Fitting a nanobody to an Arcanobacterium acetyltransferase

How does a binder grip a surface where acidic side chains, arginines and hydrophobic patches lie side by side? Covering the hydrophobic parts is generally favorable, but any charged group that loses its water along the way needs a new partner. That is the problem posed by this site on a GCN5-related N-acetyltransferase from Arcanobacterium, examined here through a ranked series of nanobody variants. Every structure and outcome is computed, and none comes from an experiment.

Target sequence: MKSLDSCVPATIAGYSVRIPPVSWAGRIADFDRGAFGRDAWPESLWRDELGGAERTYLLLEDEPDPLRSLGEIVAVGGVSYYDDAEILTIAVSPHFRRRGIGHQLLAALLNIAEFYGANRAFLEVRAAHKGVQKMYADAGFRQIAVRKRYYSDDDAVVMLRES

Starting nanobody: QVQLQESGGGLVQPGGSLRLSCAASGFILGYYDMYWVRQAPEKGLEWVSTITANEGNTYYKDSVKGRFTVSRDNAKNTLYLQMNSLKPEDAAQYYCAAGLPRVILRFRYRGQGTQVTVSS

Predicted structure:
């Protein structure tokens, strides 16, 4: 019988992977603000997400300084699996880009969703972010819709992956 | 415990008006993208309207644009849909739903719905 732990790799691209505790909501909200600006989720929303059922967030962390207990956040991703899966977020720190982290994090999130029985996965991505769209396409997602001006300054491309 | 409770449905003549309400408890409604969706008998769910969390931008299905207005009152933690000039094709069970910003097709929370009937 497989467990959730067996679906989560210990490392991605050499960085430690963990399911962050709810107490890290503020730390993650700060990272999210850096990644998404005014579209970032506030700390209170992150507390609800990190403590909620039928979803899992993964955090990648660089090795902490020996004089500190926490490392630098490399990436955060999340998936839900109530029925169909939804990729809730994928953000990679600019300092750690172009190392395959986004692709590997996506694969880990999809594996979690499949463990919980989801047969389809959905996501949204900015129309301007063509590289991110290509990463999703390489993972088997296809565009199914465009939502005009869904983001404050861009359209949203809706993508679907069927297992 | 999270809950969305719709109210305000009922029977109305074509051309009439209804105002739907959706009261949220257990979460802060203003942090989510809020949706109205509907389902007519023997049909799938149909998106009707969205109001976004950030700037409160509103979006409407083409067939309801100009007739329906989505709004929210953060102090009452309540979402509204004003429906004017109702047509028989608007008859459906109406649901409010909450989704995370940046996540369009999935609803974190959904209500049980309220019935709108339009008959001549």
């Amino acid at each position: 019988m497989k467990s959730l732990d067996s679906c989560v790799p210990a490392t991605i691209a050499g960085y430690s992977v963990r399911i962050p505790p709810v107490s890290w909501a503020g730390r993650i909200a700060d990272f999210d603000r850096g990644a998404f600006g005014r579209d970032a989720w506030p700390e209170s929303l992150w507390r609800d997400e990190l403590g909620g059922a039928e979803r899992t967030y993964l955090l990648l962390e660089d090795e902490p300084d020996p004089l500190r207990s926490l490392g630098e956040i490399v990436a955060v991703g999340g998936v839900s699996y109530y029925d169909d899966a939804e990729i809730l977020t994928i953000a990679v720190s600019p300092h750690f880009r172009r190392r395959g982290i986004g692709h590997q994090l996506l694969a880990a999130l999809l594996n979690i969703a499949e463990f919980y029985g989801a047969n389809r996965a959905f996501l949204e991505v900015r129309a301007a972010h063509k590289g991110v769209q290509k990463m999703y396409a390489d993972a088997g997602f296809r565009q199914i819709a465009v939502r005009k001006r869904y983001y404050s300054d861009d359209d949203a491309v809706v993508m679907l992956r069927e297992s | 415990q999270v809950q969305l409770q719709e109210s305000g449905g009922g029977l109305v003549q074509p051309g009439g008006s209804l105002r739907l309400s959706c009261a949220a408890s257990g979460f802060i409604l203003g942090y989510y993208d809020m949706y109205w969706v509907r389902q007519a008998p023997e049909k799938g769910l149909e998106w009707v309207s969205t109001i976004t969390a950030n700037e409160g931008n509103t979006y409407y299905k083409d067939s309801v644009k100009g007739r329906f207005t989505v709004s929210r009152d953060n102090a009452k933690n309540t979402l509204y849909l004003q429906m004017n000039s109702l047509k028989p094709e608007d008859a459906a069970q109406y649901y409010c739903a909450a989704g995370l910003p940046r996540v369009i097709l999935r609803f974190r929370y959904r209500g049980q719905g309220t019935q709108v009937t339009v008959s001549s």

Residues are numbered sequentially along each chain, not by an antibody scheme. Each step mutates the incumbent, the best nanobody so far, in its binding loops CDR1, CDR2 or CDR3.

1. What happens with Y32→V in CDR1 and V103→T in CDR3? The binder's Y32 grazes target L45 and D48, while its V103 rests against target E86 and L88. The pair is predicted to be very harmful. No reliable pose emerges to explain why. A hydroxyl may be unwelcome beside target L88, but losing the tyrosine ring could also matter.

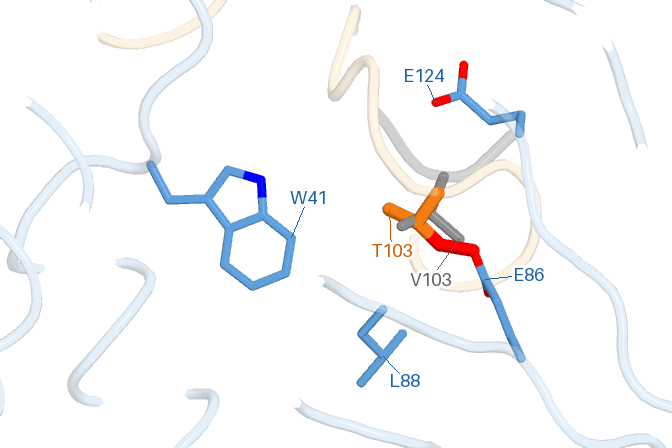
V103→T near target W41, E86, L88 and E124, with the old side chain gray, the new one orange and target residues blue. Only one of the repeated predictions is pictured each time, with dashes for its possible hydrogen bonds; only those that persist from model to model count as bonds in the text.

2. How does the binder take Y35→L in CDR1 with L100→Y in CDR3? Its Y35 only brushes target Y150, and its L100 nestles against target W41, L45 and E49. Predicted affinity is lower, so the starting design stays. The model cannot place this variant with confidence. Tyrosine may fit poorly in the leucine's space, though neither mutation is tested alone.

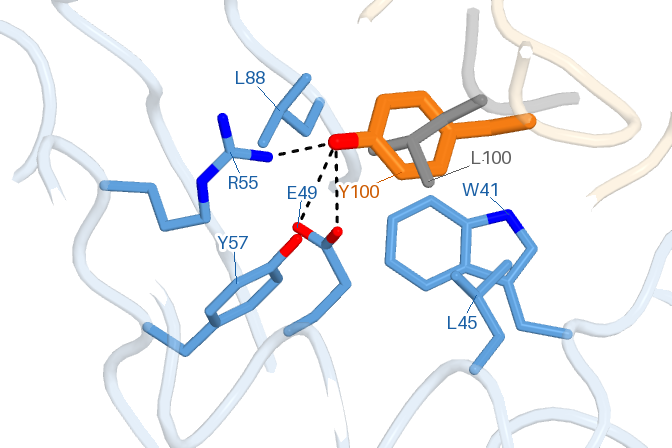
L100→Y among target W41, L45, E49 and Y57.

3. What does R106→T do in CDR3? The arginine lies against target D84 and E86, hydrogen bonding to the backbone of the first and forming a salt bridge with the second. Predicted affinity is much higher, and this variant becomes the incumbent. Threonine hydrogen bonds to target S80 and E86, and its backbone also bonds to E86. Elsewhere, binder Y59 gains contact with target Y150. A short side chain probably lets CDR3 settle against the target's strand, which seems worth more than the salt bridge.

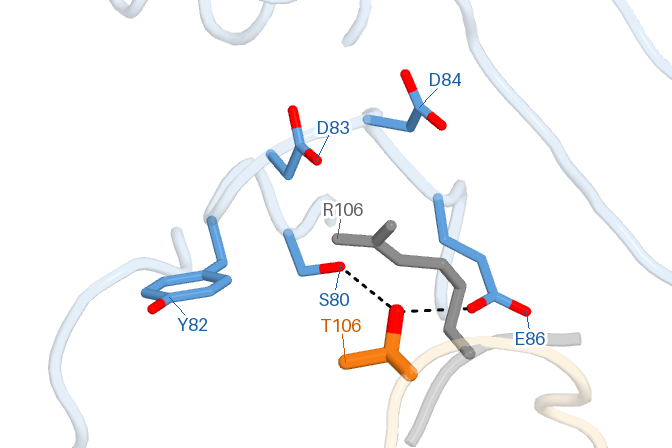
R106→T beside target S80, D84 and E86.

4. What follows from N54→S in CDR2 and L105→F in CDR3? The asparagine hydrogen bonds to the backbone of target R38, while the leucine touches target F122 and makes a backbone bond to target E86. By the model, the variant is more likely to bind, and both mutations are carried forward. Serine bonds to target D39, and phenylalanine keeps the leucine's contacts while reaching target V158. Fuller coverage of that hydrophobic patch is a plausible reason, but the serine may share the credit.

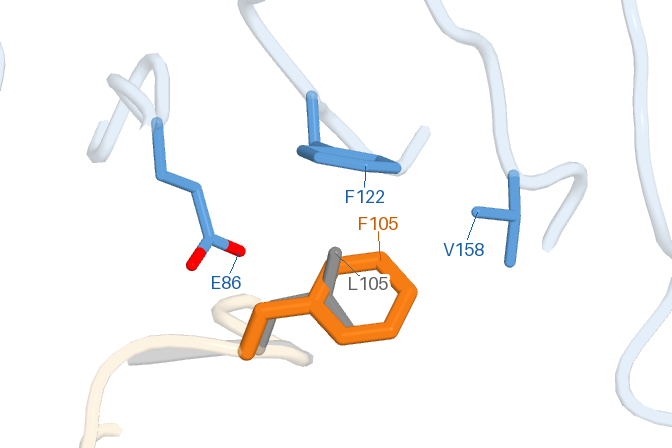
L105→F with target E86, F122 and V158.

5. How do V103→I and T106→R fare together? The valine contacts target E86 and L88, and the threonine hydrogen bonds to target S80 and E86. The combination is predicted to be very harmful. Isoleucine keeps the valine's partners, whereas arginine trades the threonine's bonds for a salt bridge to target E86. Binder I104 also loses its backbone bond to that glutamate. Step 3 makes arginine the likelier culprit, without clearing isoleucine.

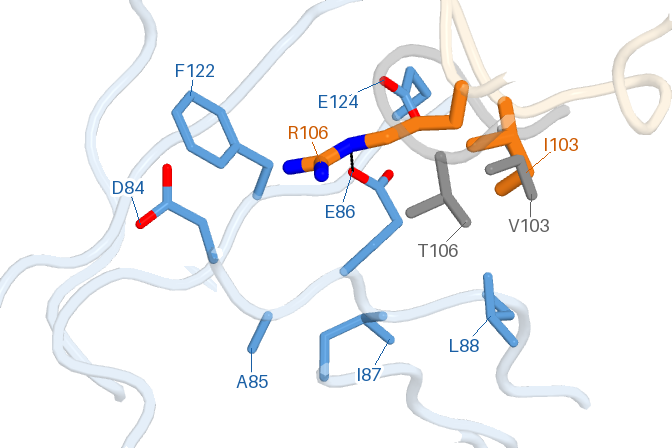
V103→I and T106→R near target D84, E86 and L88.

6. What comes of R102→W in CDR3? This arginine forms a salt bridge with target D32, hydrogen bonds to target T89 and the D39 backbone, and lies against target F36, D39 and W41. The model finds the variant far less likely to bind and gives it no dependable pose. Tryptophan offers a broad surface but no charge, so it probably cannot satisfy the polar groups around this position.

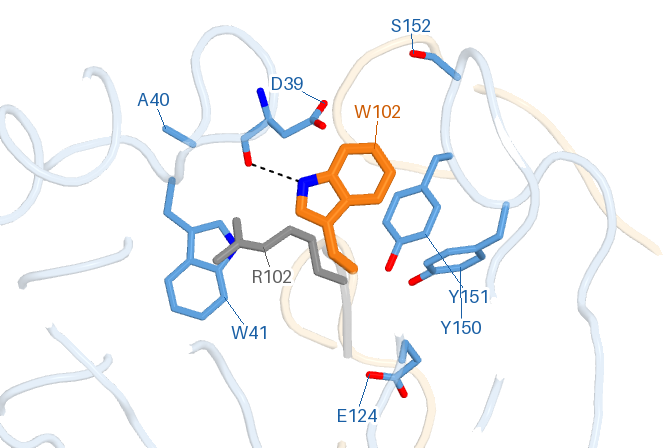
R102→W with target D39, W41, E124 and Y150.

7. What about Y32→H with T106→N? The tyrosine now leans on target L45, and the threonine bonds to target S80 and E86. Predicted affinity is far lower. The placement is too uncertain to read new contacts from. Asparagine lacks the branching near the backbone that helps threonine favor an extended chain, and histidine is more polar than tyrosine, so either could be responsible.

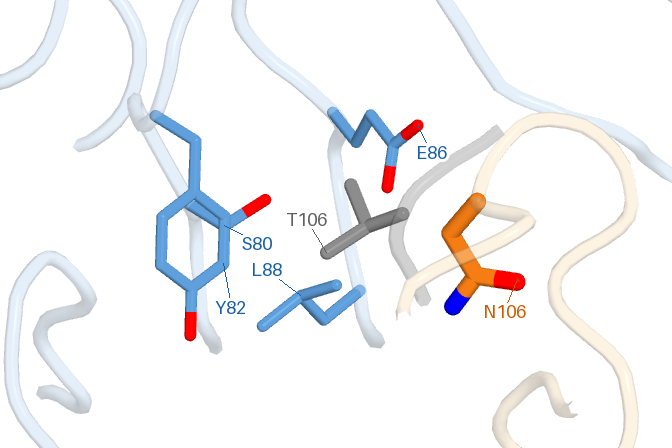
T106→N beside target S80, Y82, E86 and L88.

8. What is the effect of E55→K and Y59→I in CDR2? The glutamate pairs with target R38, while the tyrosine touches target R149 and Y150 and hydrogen bonds to their backbones. The mutations are predicted to be harmless but bring no clear gain, so the incumbent stays. Lysine lies against target R38 and S152 despite the arginine's like charge, and isoleucine still touches target Y150. This part of the interface seems tolerant, perhaps because water screens the charges.

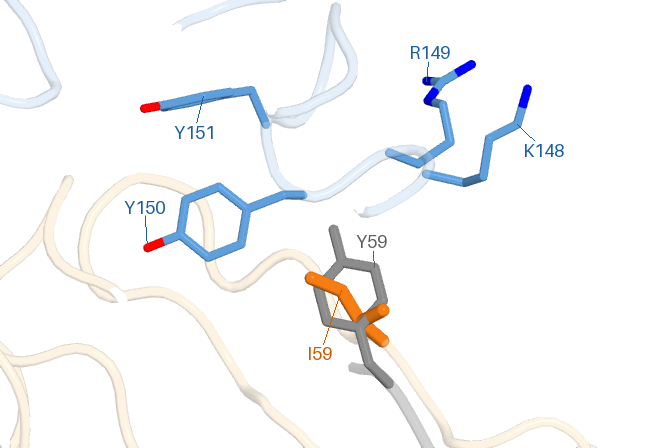
Y59→I next to target R149, Y150 and Y151.

9. How does CDR3 respond to P101→S and R108→Y? The proline sits against target W41 and makes a backbone bond to it. The arginine forms a salt bridge with target E49 and lies against target R55. Binding is much less likely, by the model, and no trustworthy pose results. The cost could come from a floppier loop, the lost salt bridge or both.

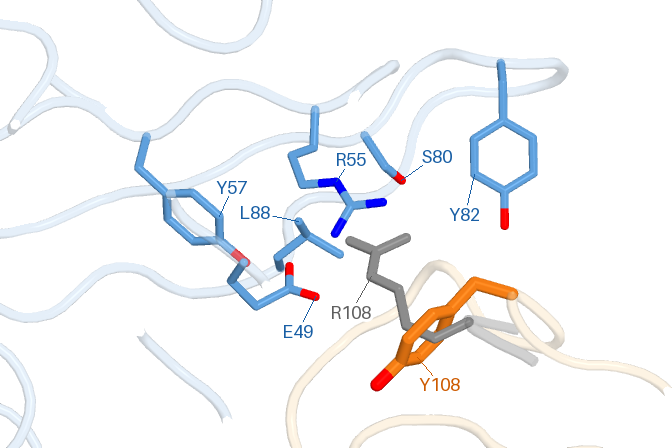
R108→Y, laid onto the earlier design's pose, near target E49, R55 and Y57.

10. Where do E55→G and I104→P lead? The glutamate pairs with target R38. The isoleucine, in CDR3, contacts target E124, R147 and V158 and bonds through its backbone to target E86. The pair is predicted to be harmful. Glycine hardly reaches target R38, and proline rests on target E124 and Y150. Both this position and binder F105 lose their backbone bonds to target E86. Proline has no amide hydrogen and may disrupt that pairing, though the missing salt bridge could contribute.

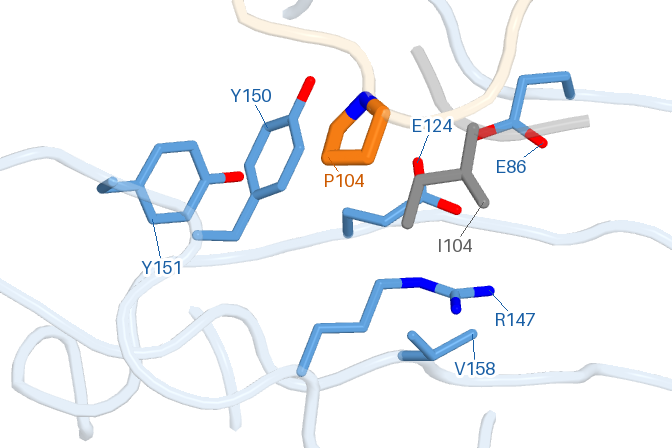
I104→P among target E86, E124, R147 and Y150.

11. What do Y31→D in CDR1 and T106→V in CDR3 bring? The tyrosine touches target P42, and the threonine hydrogen bonds to target S80 and E86. Together they are predicted to be helpful, and both enter the incumbent. Aspartate keeps the P42 contact and bonds to target S44 and the L45 backbone, although target D48 puts a like charge nearby. Valine rests against target E86 and L88, and binder Y32 gains a bond to target D48. Aspartate often suits the start of a helix and valine adds hydrophobic contact, so either may explain the gain.

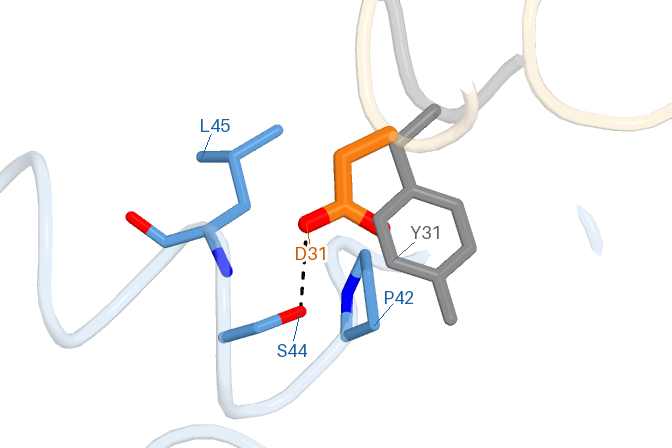
Y31→D beside target P42, S44 and L45.

12. What does I104→R do on its own? The isoleucine still lies against target E124, R147 and V158, with its backbone bonded to target E86. Predicted affinity is lower. Arginine loses the V158 contact, and its backbone bond moves to target E124. Several hydrogen bonds from CDR1 and CDR2 also disappear. Placing a long cation next to target R147 is a likely part of the cost.

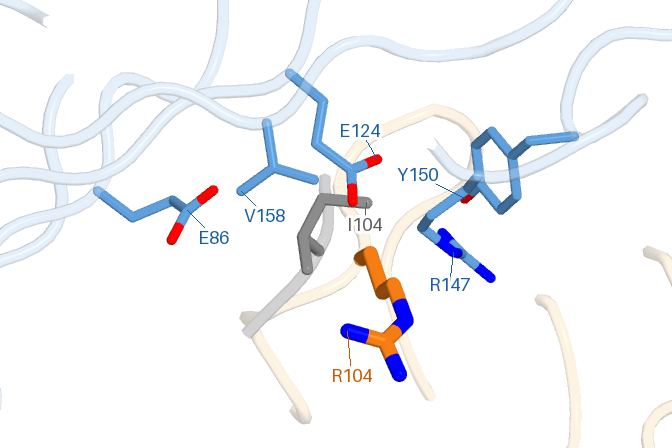
I104→R with target E86, E124, R147 and V158.

13. How do L100→I and P101→Q turn out? Both original residues touch target W41 and L45, the leucine also reaches target E49, and the proline's backbone bonds to W41. This variant is far less likely to bind, by the model, and its position on the target is unresolved. As in step 9, removing proline may loosen the loop, but both steps include a second mutation.

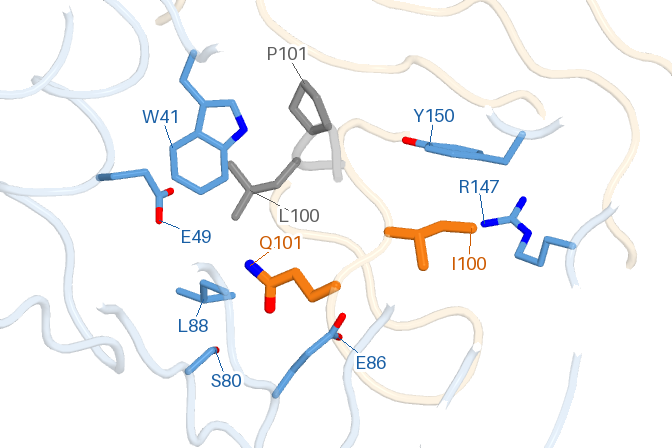
L100→I and P101→Q, laid onto the earlier design's pose, near target W41, E49 and L88.

14. What changes with D31→Q? The aspartate touches target P42 and L45, bonds to target S44 and the L45 backbone, and sits near the negative charge of target D48. The mutation is predicted to be harmful. Glutamine keeps the P42 contact and the S44 bond but loses hold of L45. The shorter side chain's fit against the helix apparently outweighs any repulsion.

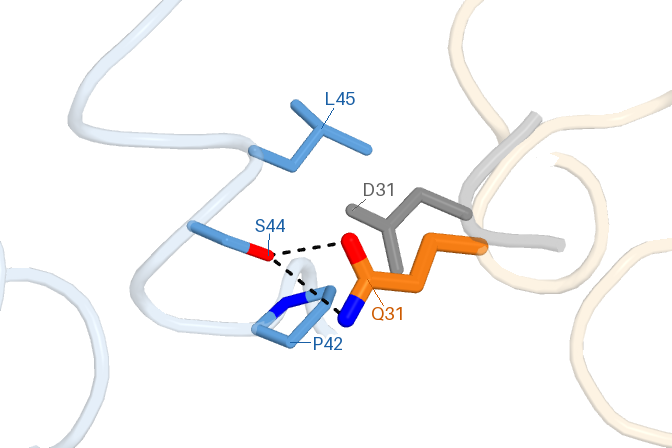
D31→Q next to target P42, S44 and L45.

15. What if I28→T in CDR1 accompanies I104→P? Binder I28 just skims target S44, while binder I104 contacts target E124, R147 and V158 and bonds to target E86. The variant has lower predicted affinity. Threonine makes no lasting contact, and proline touches target E124, R147 and Y150 without the backbone bond. The echo of step 10 points toward proline, although it is never tested alone.

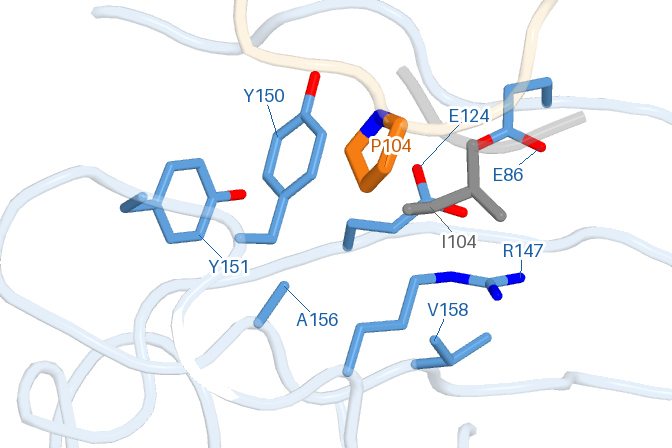
I104→P near target E86, E124, R147 and V158.

16. What results from L100→F with V103→F? The leucine contacts target W41, L45 and E49, and the valine contacts target E86 and L88. The two are predicted to be very harmful. The binder shifts: its F100 moves onto target P42 and L45, its F103 takes over the leucine's former partners while still touching target L88, and its D31 loses its hydrogen bonds to the helix. Two rings probably need more room than the previous arrangement allows.

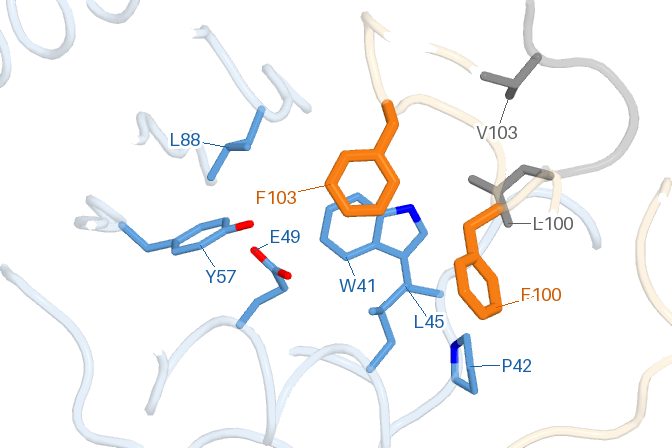
L100→F and V103→F, with the old binder laid onto the new pose, near target W41, P42, L45, E49 and L88.

17. How does the design fare with N57→T in CDR2 and I104→H? The asparagine has only a glancing contact with target S152, while the isoleucine meets target E86, E124, R147 and V158. The model rates binding as less likely. Threonine finds no steady partner, and histidine lies against target Y150 and Y151 instead of the isoleucine's partners. Leaving that niche and its backbone bond is the likelier cause, though the effects are not separated.

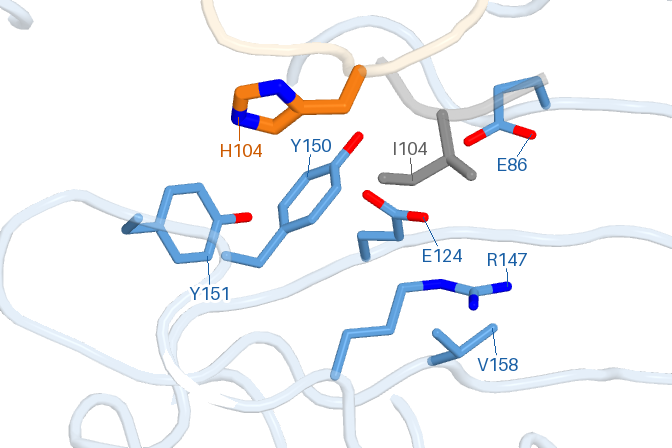
I104→H among target E124, R147, Y150 and Y151.

18. What happens with R102→L? The arginine keeps its salt bridge to target D32 and its contacts with target F36, D39, W41 and T89, and its backbone now bonds to target Y150. Predicted affinity is much lower, with no convincing pose. Since both an aromatic and an aliphatic replacement fare badly, this position probably depends on arginine's charge, reach and hydrogen bonding.

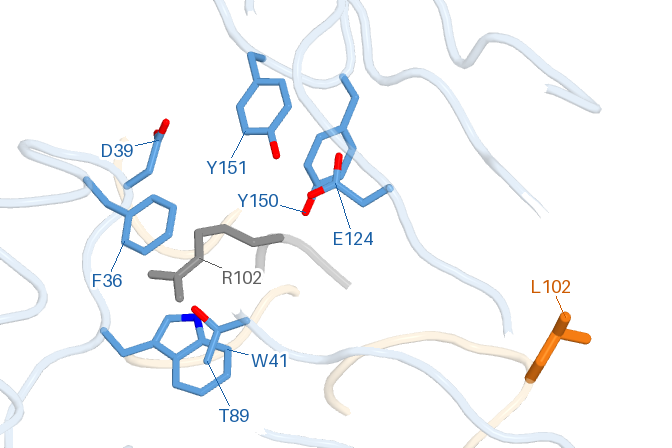
R102→L, laid onto the earlier design's pose, near target F36, D39, W41 and T89.

The best design is the incumbent from step 11, which differs from the start by Y31→D, N54→S, L105→F and R106→V. Its predicted affinity is far higher than that of the start, and its interface is modelled with confidence.

Final nanobody: QVQLQESGGGLVQPGGSLRLSCAASGFILGDYDMYWVRQAPEKGLEWVSTITASEGNTYYKDSVKGRFTVSRDNAKNTLYLQMNSLKPEDAAQYYCAAGLPRVIFVFRYRGQGTQVTVSS

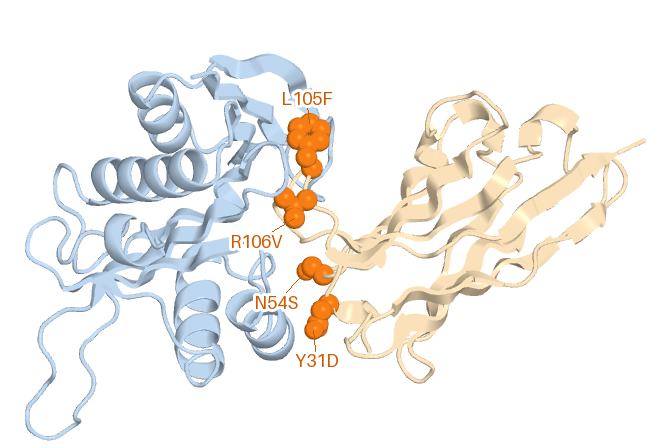
The whole final complex, with the target pale blue, the binder pale orange and the side chains that differ from the start as orange spheres.

So what does this target want? The predictions favor an interface carried by CDR3. The clearest preference is for arginine at binder position 102, pairing with target D32 beside target F36 and W41. Around it, they favor binder L100 and P101 against target W41 and L45, a compact V103 against target L88, and R108 paired with target E49, although the evidence for these comes only from paired mutations.

Along the target's strands, the predictions favor isoleucine at binder position 104 and a hydrophobic residue such as phenylalanine at 105, both with backbones bonded to target E86. Binder position 106 does best with a short, branched side chain, valine or threonine. In CDR1, aspartate at 31 suits the helix at target S44 and L45, while CDR2 positions 55 and 59 appear more forgiving.

The choices to avoid, by these predictions, are hydrophobic replacements at binder position 102, arginine at 104 or 106, and aromatic rings at 100 and 103 together. Variants that remove the proline at 101 or give up the backbone bond from 104 to target E86 are also disfavored.